The target is the toxin component of a toxin-antitoxin system from *Bordetella holmesii*, a member of the GNAT family, whose proteins are typically acetyltransferases. The chain studied may be only one domain of it. The binder is a nanobody, numbered sequentially along its chain. Structures and outcomes alike are computed, not measured: each change in binding reflects how favourably a structure prediction model rates that variant's interface with the target.

Target sequence: MSTTQTWRIRALSASDLDTHLTALADVLQACVAGGASVNFLLPYSLQSATAFWRDKVRPGLQDGGVYLLAAWRGDTLEGTVQLDLDTPPNQPHRAEIRKLLVHPRARRQGLARALMLEVMVTCSP

Starting nanobody sequence: QVQLQESGGGLVQAGGSLKLSCTASGLTVSTSAVGWFRQIARKKREFVASIIGSGGRTNYLDSVKGRFIISRDDAKNTLYLQMNSLKPEDTAVYYCAADDDGLGGTNLGLFDYWGQGTQVTVSS

The predicted pose of the binder on its target:
């Protein structure tokens, strides 16, 4: 296990998501494809991954219900994590972690830990 | 609020069997990707088995294929793992996991909801 990797981690707005949409789709597709089994007849497409970010995540960035962090090594996006801020009324400060994704090429290098630490640092009222 | 609760762990001799259960609330097991992961002491959590979506397609870690059987009971909103021919290397904390977006397969990062884990110990 190496802890010497350096990632730039930044929160993404809805417009940032639009700018990085292809790279975000690549990360999701690689994570799903890395989990594919012999039971899948059709691989998870890049178009489906793009639709996930655009349709499921982008609205939450626009309305403030989702906080999205992404991690780059140089110009290459390698990981994400989301905080779901739209919690039940009786639990207003319970953020849920969703889609902690590490591209297979960046696995076992401490990226998941780095993303989670950044969540803790940047999570504020 | 999504909650997953495991049960059925314990101590068993090598060659024996255990059946794990995971009861879900706040999400629907039959339309989710649901599965089992395990953590062997001082190692990373690893995929064991999953069952995905309304089609019920299953995935297994190669080393458990043929010995472990994942299933679900839609009426009880419960996921199961039947573990047969248990080996000492199967000793681990077993976690139930769910992805209500239905994308999960074998990659733990796709699973957003997790149980607290149940200990399985296989003695030689």
């Amino acid at each position: 296990m190496s802890t010497t990797q350096t990632w730039r981690i930044r929160a993404l707005s809805a417009s940032d998501l639009d700018t990085h949409l292809t790279a975000l789709a690549d990360v999701l597709q690689a994570c799903v494809a890395g989990g594919a089994s012999v039971n899948f007849l059709l691989p998870y497409s890049l178009q489906s991954a793009t639709a996930f970010w655009r349709d499921k995540v982008r609205p939450g960035l626009q309305d403030g219900g989702v906080y999205l962090l992404a991690a780059w090594r140089g110009d290459t996006l390698e990981g994400t994590v989301q905080l779901d801020l739209d919690t039940p009324p009786n639990q207003p400060h319970r953020a849920e972690i969703r889609k902690l994704l590490v591209h297979p090429r960046a696995r076992r290098q401490g990226l998941a830990r780095a993303l989670m630490l950044e969540v803790m640092v940047t999570c504020s009222p | 609020q999504v909650q997953l609760q495991e049960s059925g762990g314990g101590l068993v001799q090598a060659g024996g069997s255990l059946k794990l259960s995971c009861t879900a609330s706040g999400l629907t097991v039959s339309t989710s990707a649901v599965g089992w992961f395990r953590q062997i002491a001082r190692k990373k959590r690893e995929f064991v088995a999953s069952i995905i979506g309304s089609g019920g397609r299953t995935n297994y870690l190669d080393s458990v294929k043929g010995r472990f059987i994942i299933s679900r009971d839609d009426a009880k909103n419960t996921l199961y793992l039947q573990m047969n021919s248990l080996k000492p290397e199967d000793t681990a904390v077993y976690y139930c996991a769910a992805d209500d977006d239905g994308l999960g397969g074998t990659n733990l990062g796709l699973f957003d909801y997790w149980g607290q884990g149940t200990q399985v110990t296989v003695s030689s």

The site on the target combines two kinds of surface. Helix residues L28, C31, V32 and F52, with Y44 from a loop, offer a greasy, partly aromatic patch. Beside it, the strand residue R98, the loop residues K99 and R107 and the helix residue K56 supply positive charge. The stretch from K99 to V102 also exposes backbone that a binder can pair with. In the starting model, the nanobody's third binding loop (CDR3) does most of the work. D99, D100, D101 and D112 face the positive charges, L103 and L110 cover greasy surface, and G109 pairs backbone to backbone with the target's L100. From CDR2, I52 and R57 rest against the target's F40.

## Candidate 1: L to R at 103, L to V at 110

Should the binder carry L to R at position 103 and L to V at position 110, its predicted affinity for the target will fall sharply. In the starting design, L103 sits in CDR3 against the target's L28, Y44 and F52, while L110 lies against V32 and L101 and its backbone hydrogen-bonds to K99. The model finds no dependable placement for either replacement. A charged arginine probably suits the greasy patch poorly, but the two mutations are not separated here. The starting design remains the running best.

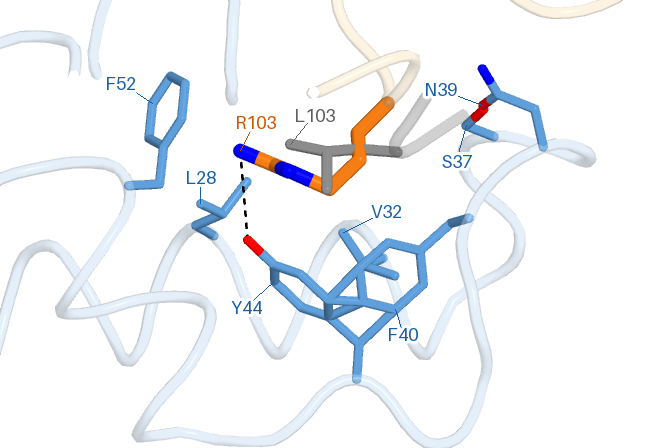
L to R at position 103, with the old side chain in gray, the new one in orange and target residues including L28, Y44 and F52 in blue. Only one of the repeated predictions is pictured each time, with dashes for its possible hydrogen bonds; the text counts only contacts that most of the models share.

## Candidate 2: I to L at 52, D to G at 112

Following I to L at position 52 and D to G at position 112, predicted binding to the target is greatly reduced. I52, in CDR2, touches the target's F40. D112, in CDR3, forms a salt bridge with K99, hydrogen-bonds to that residue's backbone and lies against R98. Glycine has no side chain to replace any of this, which may explain much of the loss, though the share due to I52 is unknown. The variant's interface is not confidently modelled, and neither mutation is kept.

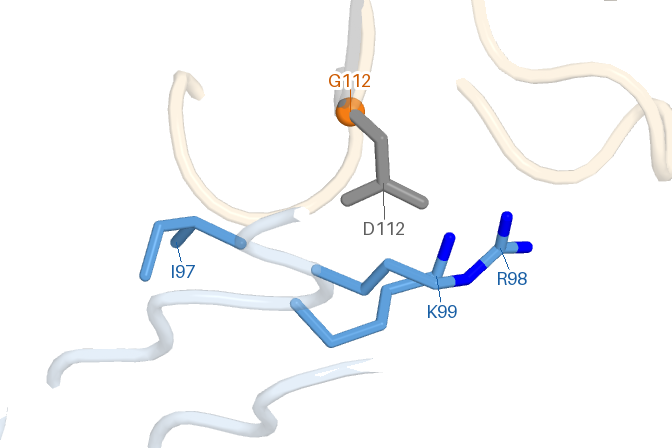
D to G at position 112, laid onto the earlier design's pose, with the target's I97, R98 and K99.

## Candidate 3: D to Y at 99

Predicted binding after D to Y at position 99 is far weaker. D99, near the start of CDR3, forms a salt bridge with the target's K99, which shares its number by coincidence. Tyrosine is neutral and much larger, so it cannot supply the negative charge that this lysine likely favours. No reliable contact can be read for the new side chain, and the running best keeps its aspartate.

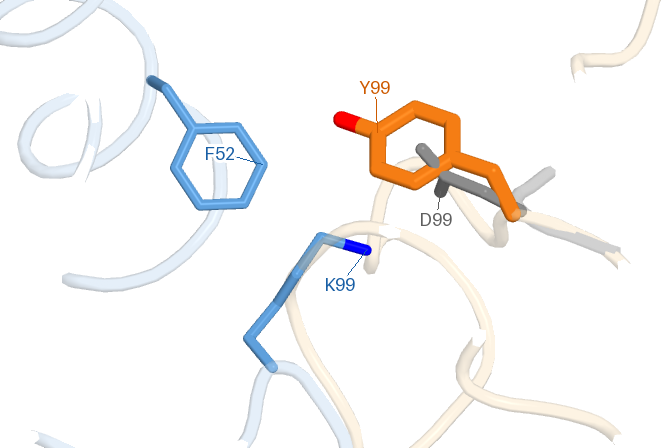
D to Y at position 99, laid onto the earlier design's pose, with the target's F52 and K99.

## Candidate 4: R to T at 57

What R to T at position 57 does, basically, is boost predicted binding. R57 belongs to CDR2 and lies against the target's F40, whereas the shorter, uncharged threonine makes no lasting contact. The design therefore improves while giving up an interaction, and the contacts do not explain why. T57 is carried forward in the new running best.

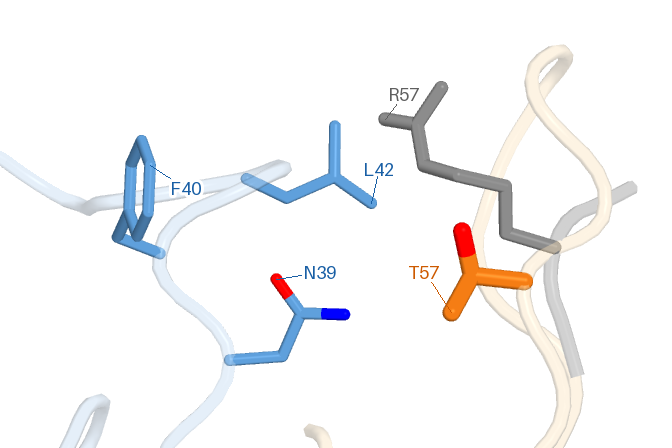
R to T at position 57, with the target's N39, F40 and L42.

## Candidate 5: L to F at 110

Should the binder carry L to F at position 110, its affinity for the target is expected to fall steeply. L110 nestles among the target's C31, V32, K99 and L101, and its backbone hydrogen-bonds to K99. Phenylalanine is also greasy, so lost hydrophobicity is an unlikely cause. Its bulkier ring may simply not fit, although the model gives no trustworthy arrangement in which to check this. The running best retains L110.

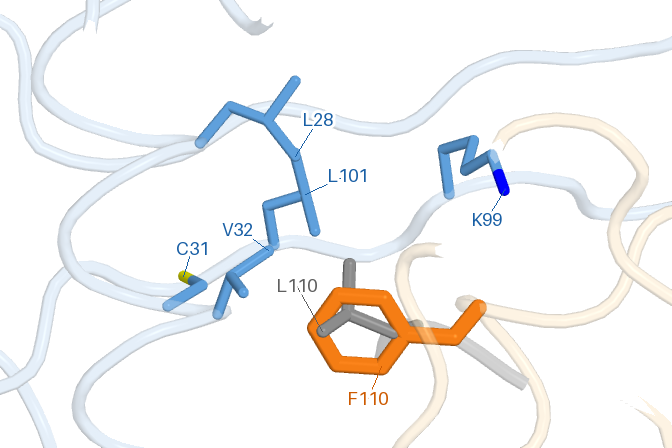
L to F at position 110, with the target's L28, C31, V32, K99 and L101.

## Candidate 6: G to L at 109

Following G to L at position 109, predicted binding to the target is severely reduced. G109 has no side chain and contributes through its backbone, which pairs with that of the target's L100. With leucine, this pairing disappears, leaving only glancing contact with L100, L101 and V102. The neighbouring L110 also loses its hold on L101, while the binder's T106 gains contact with V38. The added bulk probably disturbs the close backbone approach. G109 stays.

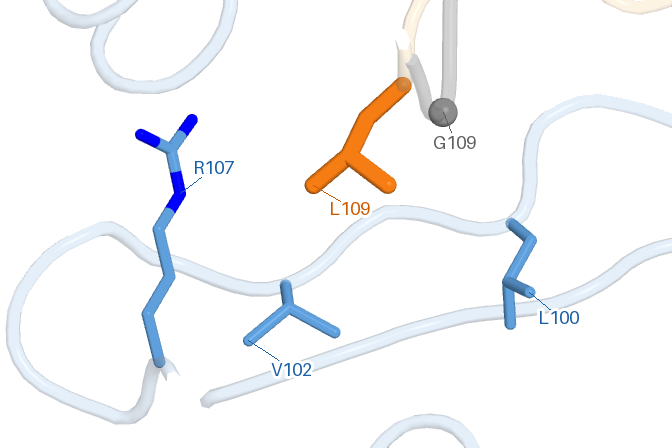
G to L at position 109, with the target's L100, V102 and R107.

## Candidate 7: D to Y at 112

Predicted binding after D to Y at position 112 is much weaker. The aspartate offers the target's K99 both a salt bridge and a hydrogen bond to its backbone, and it touches R98. Tyrosine can form hydrogen bonds but carries no negative charge, a likely handicap beside two basic residues. Its own contacts cannot be read with confidence. D112 is retained.

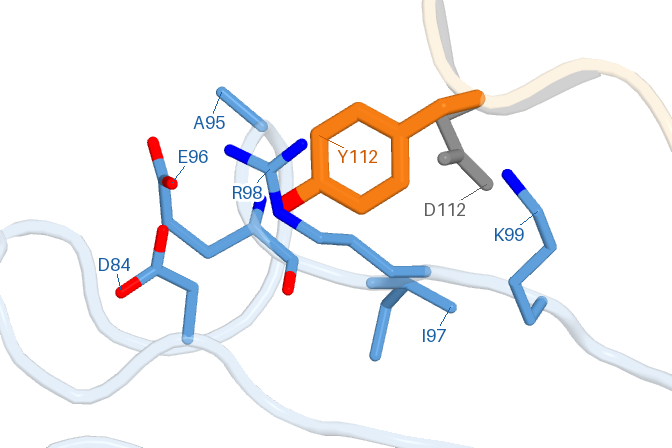
D to Y at position 112, laid onto the earlier design's pose, with target residues including E96, R98 and K99.

## Candidate 8: G to H at 105, G to S at 109

What G to H at position 105 and G to S at position 109 do together, basically, is reduce predicted binding. G105, in CDR3, has no steady contact beforehand; the histidine reaches the target's F40, L41 and L42. At position 109, serine loses the backbone pairing with L100 and only grazes L100 and L101, while L110 again lets go of L101. The new histidine contacts evidently do not make up for the whole change, but the pair leaves each mutation's share open. Both glycines remain in the running best.

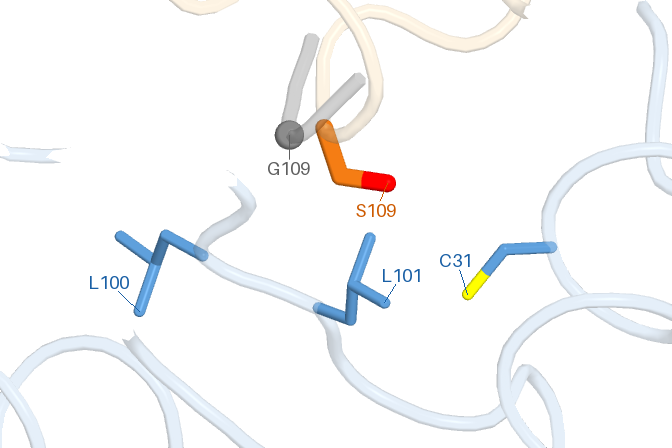
G to S at position 109, with the target's C31, L100 and L101.

## Candidate 9: G to E at 109

Should the binder carry G to E at position 109, its affinity for the target is predicted to fall heavily. The glutamate gains a salt bridge with the target's R107, and the binder's Y113 gains a hydrogen bond to E96. Yet the backbone pairing with L100 is lost, as is L110's contact with L101. A plausible reading is that one new charge pair cannot repay the loss of close backbone contact. The running best is unchanged.

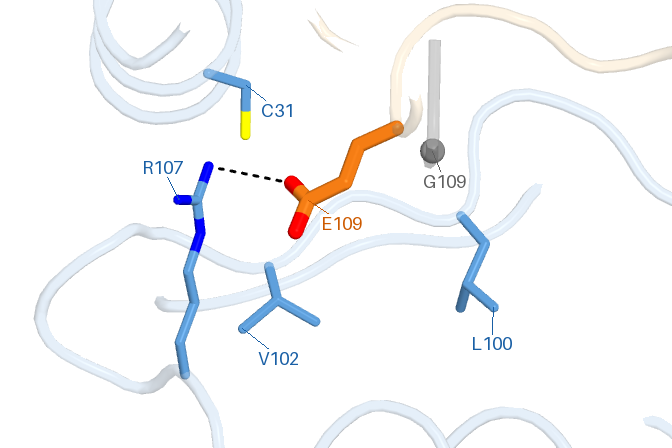
G to E at position 109, with the target's C31, L100, V102 and R107.

## Candidate 10: D to E at 99, L to K at 103

Following D to E at position 99 and L to K at position 103, predicted binding to the target is drastically reduced. Glutamate preserves the negative charge that D99 presents to the target's K99, but its side chain is longer. Lysine replaces a greasy side chain that rests on L28, Y44 and F52, and its positive charge is probably unwelcome there. Neither new side chain is placed reliably, and the two effects cannot be told apart. Neither is carried forward.

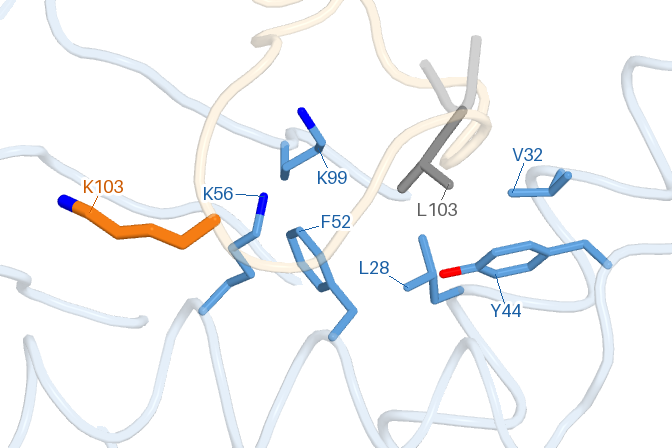
L to K at position 103, laid onto the earlier design's pose, with target residues including L28, Y44, F52 and K56.

## Candidate 11: N to Y at 107

Predicted binding after N to Y at position 107 is far stronger. N107, in CDR3, touches the target's C31 and hydrogen-bonds to its backbone. Tyrosine keeps the contact with C31, extends to L101 and R107, and hydrogen-bonds to the backbone of V102 instead. The larger aromatic side chain likely helps by covering more surface while still offering a polar group. Separately, the framework residue K44 no longer sits near the like-charged R108 of the target. Y107 joins T57 in the new running best.

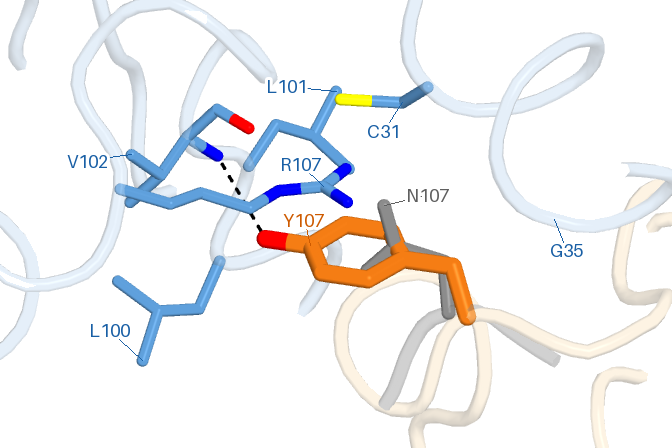
N to Y at position 107, with target residues including C31, L101, V102 and R107.

## Candidate 12: L to F at 103

What L to F at position 103 does, basically, is reduce predicted binding. Phenylalanine keeps the leucine's contacts with the target's L28 and F52 and adds V32 and S48, but gives up Y44. Elsewhere, G109 loses its backbone pairing with L100, and L110 exchanges L101 for C31. The larger ring may shift the loop away from its better arrangement. L103 is kept.

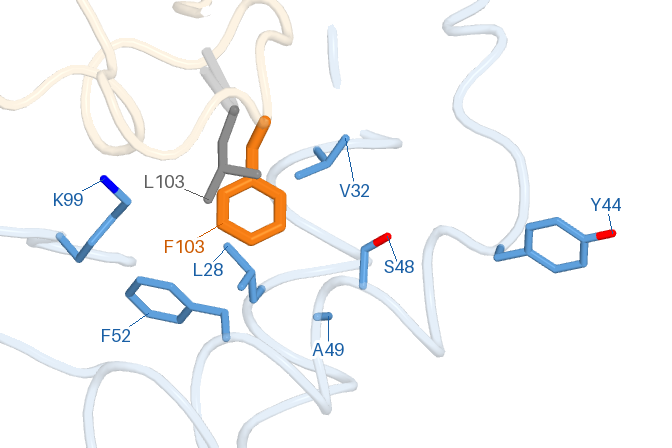
L to F at position 103, with target residues including L28, V32, Y44, S48 and F52.

## Candidate 13: Y to F at 113

Should the binder carry Y to F at position 113, its predicted affinity for the target will hold about steady. Y113, at the end of CDR3, hydrogen-bonds to the target's R98; phenylalanine lacks the hydroxyl and lies against R98 instead. The binder's T106 also gains a hydrogen bond to the backbone of A36, and L110 gains C31, while K44 returns to the vicinity of R108. Contact with the arginine is apparently an adequate substitute for the hydrogen bond. The running best keeps Y113 for now.

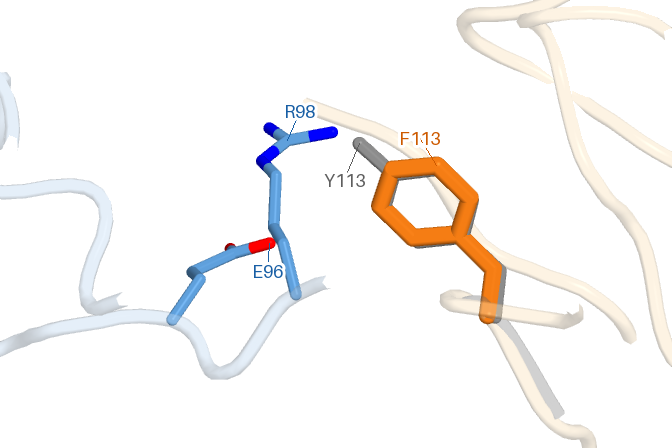
Y to F at position 113, with the target's E96 and R98.

## Candidate 14: G to D at 55

Following G to D at position 55, predicted binding to the target is essentially unaltered. This CDR2 position has no steady contact with the target before or after the mutation, which fits the flat result. The shifts lie elsewhere: Y113 gains a hydrogen bond to E96, and K44 again comes near R108. G55 stays.

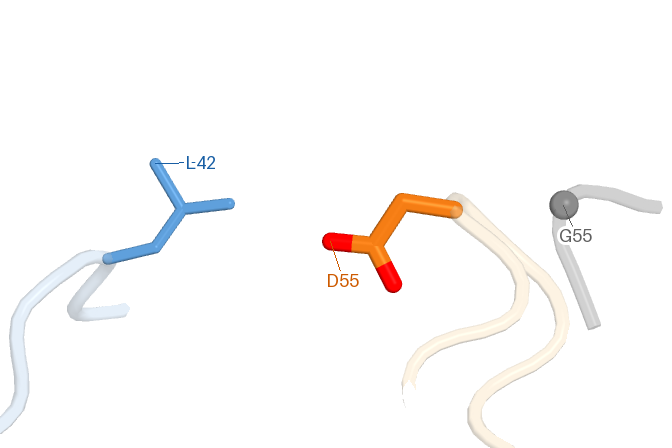
G to D at position 55, with the target's L42.

## Candidate 15: G to T at 105, Y to F at 113

Predicted binding after G to T at position 105 and Y to F at position 113 is stronger. Where G105 makes no steady contact, threonine rests on the target's V32 and hydrogen-bonds to its backbone. F113 exchanges the hydrogen bond to R98 for packing against it, and L110 gains C31. Since the mutation at position 113 alone changes little, threonine's small, partly polar side chain is the likelier source of the gain, though it is not tested alone. T105 and F113 both enter the new running best.

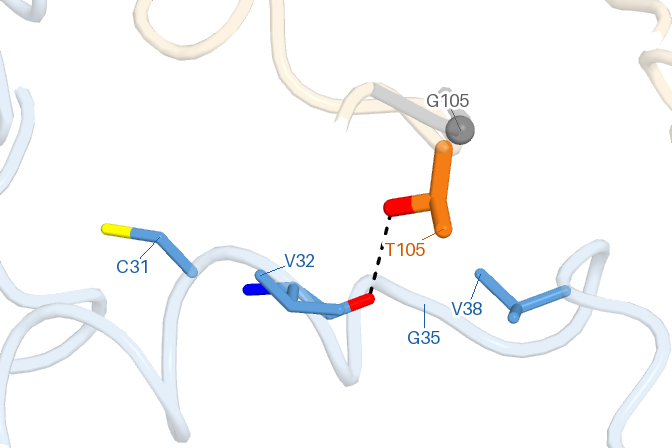
G to T at position 105, with the target's C31, V32, G35 and V38.

## Candidate 16: D to F at 99

What D to F at position 99 does, basically, is cut predicted binding severely. The salt bridge between D99 and the target's K99 has no counterpart in phenylalanine, which is neutral and nonpolar. As with tyrosine at this position, the missing negative charge is a probable cause, and the modelled interface is too uncertain to show more. D99 remains.

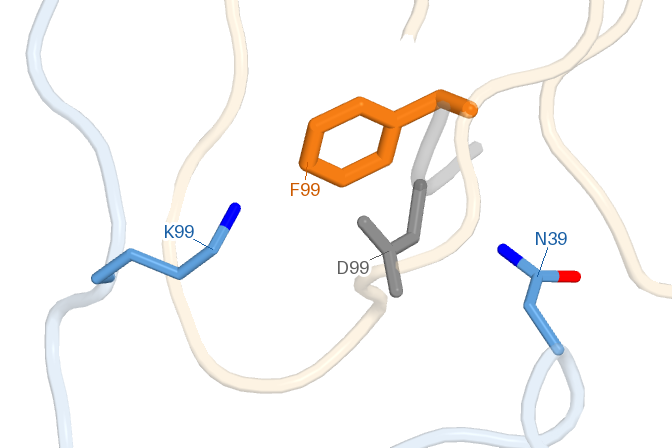
D to F at position 99, with the target's N39 and K99.

## Candidate 17: D to E at 101, L to F at 103

Should the binder carry D to E at position 101 and L to F at position 103, its affinity for the target is predicted to drop steeply. D101 forms salt bridges with the target's K56 and K99 and touches F52; L103 covers L28, Y44 and F52. Glutamate keeps the charge but is longer, so size rather than charge may matter. Phenylalanine at position 103 already weakens an earlier running best by itself, so the contribution of D101 stays unresolved. No dependable contacts emerge, and both original residues are kept.

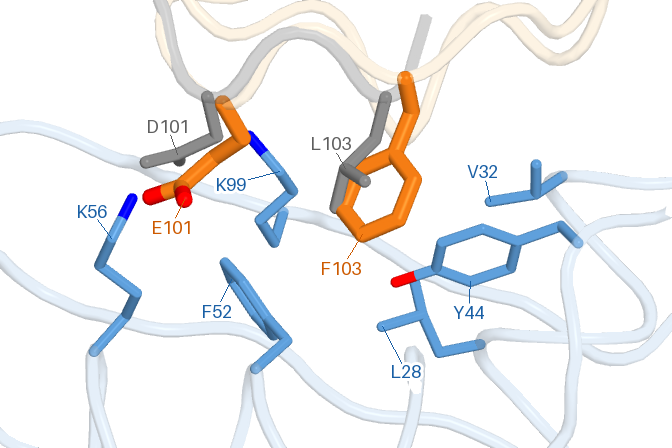
D to E at position 101 and L to F at position 103, laid onto the earlier design's pose, with target residues including L28, Y44, F52, K56 and K99.

## Candidate 18: Y to F at 107

Following Y to F at position 107, predicted binding to the target is profoundly reduced. The two side chains differ only by tyrosine's hydroxyl, which hydrogen-bonds to the backbone of the target's V102. The aromatic ring alone therefore appears insufficient, even though the tyrosine also touches C31, L101 and R107. The phenylalanine's own contacts are not confidently modelled. Y107 stays.

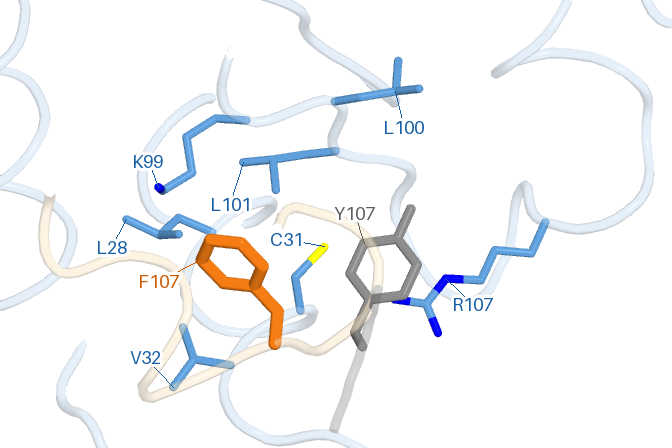
Y to F at position 107, laid onto the earlier design's pose, with target residues including C31, L101 and R107.

## The overall best and what the target wants

The overall best is the running best formed at candidate 15. It carries T57, T105, Y107 and F113, and its predicted binding is far stronger than the starting design's.

Final nanobody sequence: QVQLQESGGGLVQAGGSLKLSCTASGLTVSTSAVGWFRQIARKKREFVASIIGSGGTTNYLDSVKGRFIISRDDAKNTLYLQMNSLKPEDTAVYYCAADDDGLGTTYLGLFDFWGQGTQVTVSS

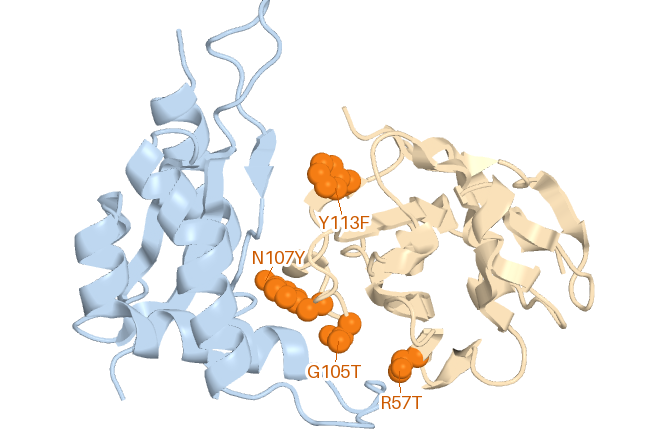
The whole final complex, with the target in pale blue, the binder in pale orange and the side chains that differ from the start as orange spheres.

The predictions favor a CDR3 that matches both halves of the site. Against the target's K56, R98 and K99, they favor keeping the aspartates. Neutral replacements at position 99 fare badly, as does tyrosine at position 112; glutamate at positions 99 and 101 is tested only alongside other mutations, so its effect is uncertain. D100 is never varied, though it pairs with R98 in the model.

Over the greasy patch, leucine is preferred at positions 103 and 110. Phenylalanine weakens predicted binding at either, and charged residues at position 103 appear only in losing pairs. Position 107 wants tyrosine, with both its ring and its hydroxyl. Position 109 wants glycine: leucine and glutamate are each costly there, and serine loses the same backbone pairing within a weaker pair. Threonine at position 105 looks helpful, while position 113 tolerates tyrosine or phenylalanine. At position 57, threonine is favored over arginine for reasons the contacts do not reveal. Above all, the predictions advise against trading close backbone pairing or a well-placed aspartate for sheer bulk.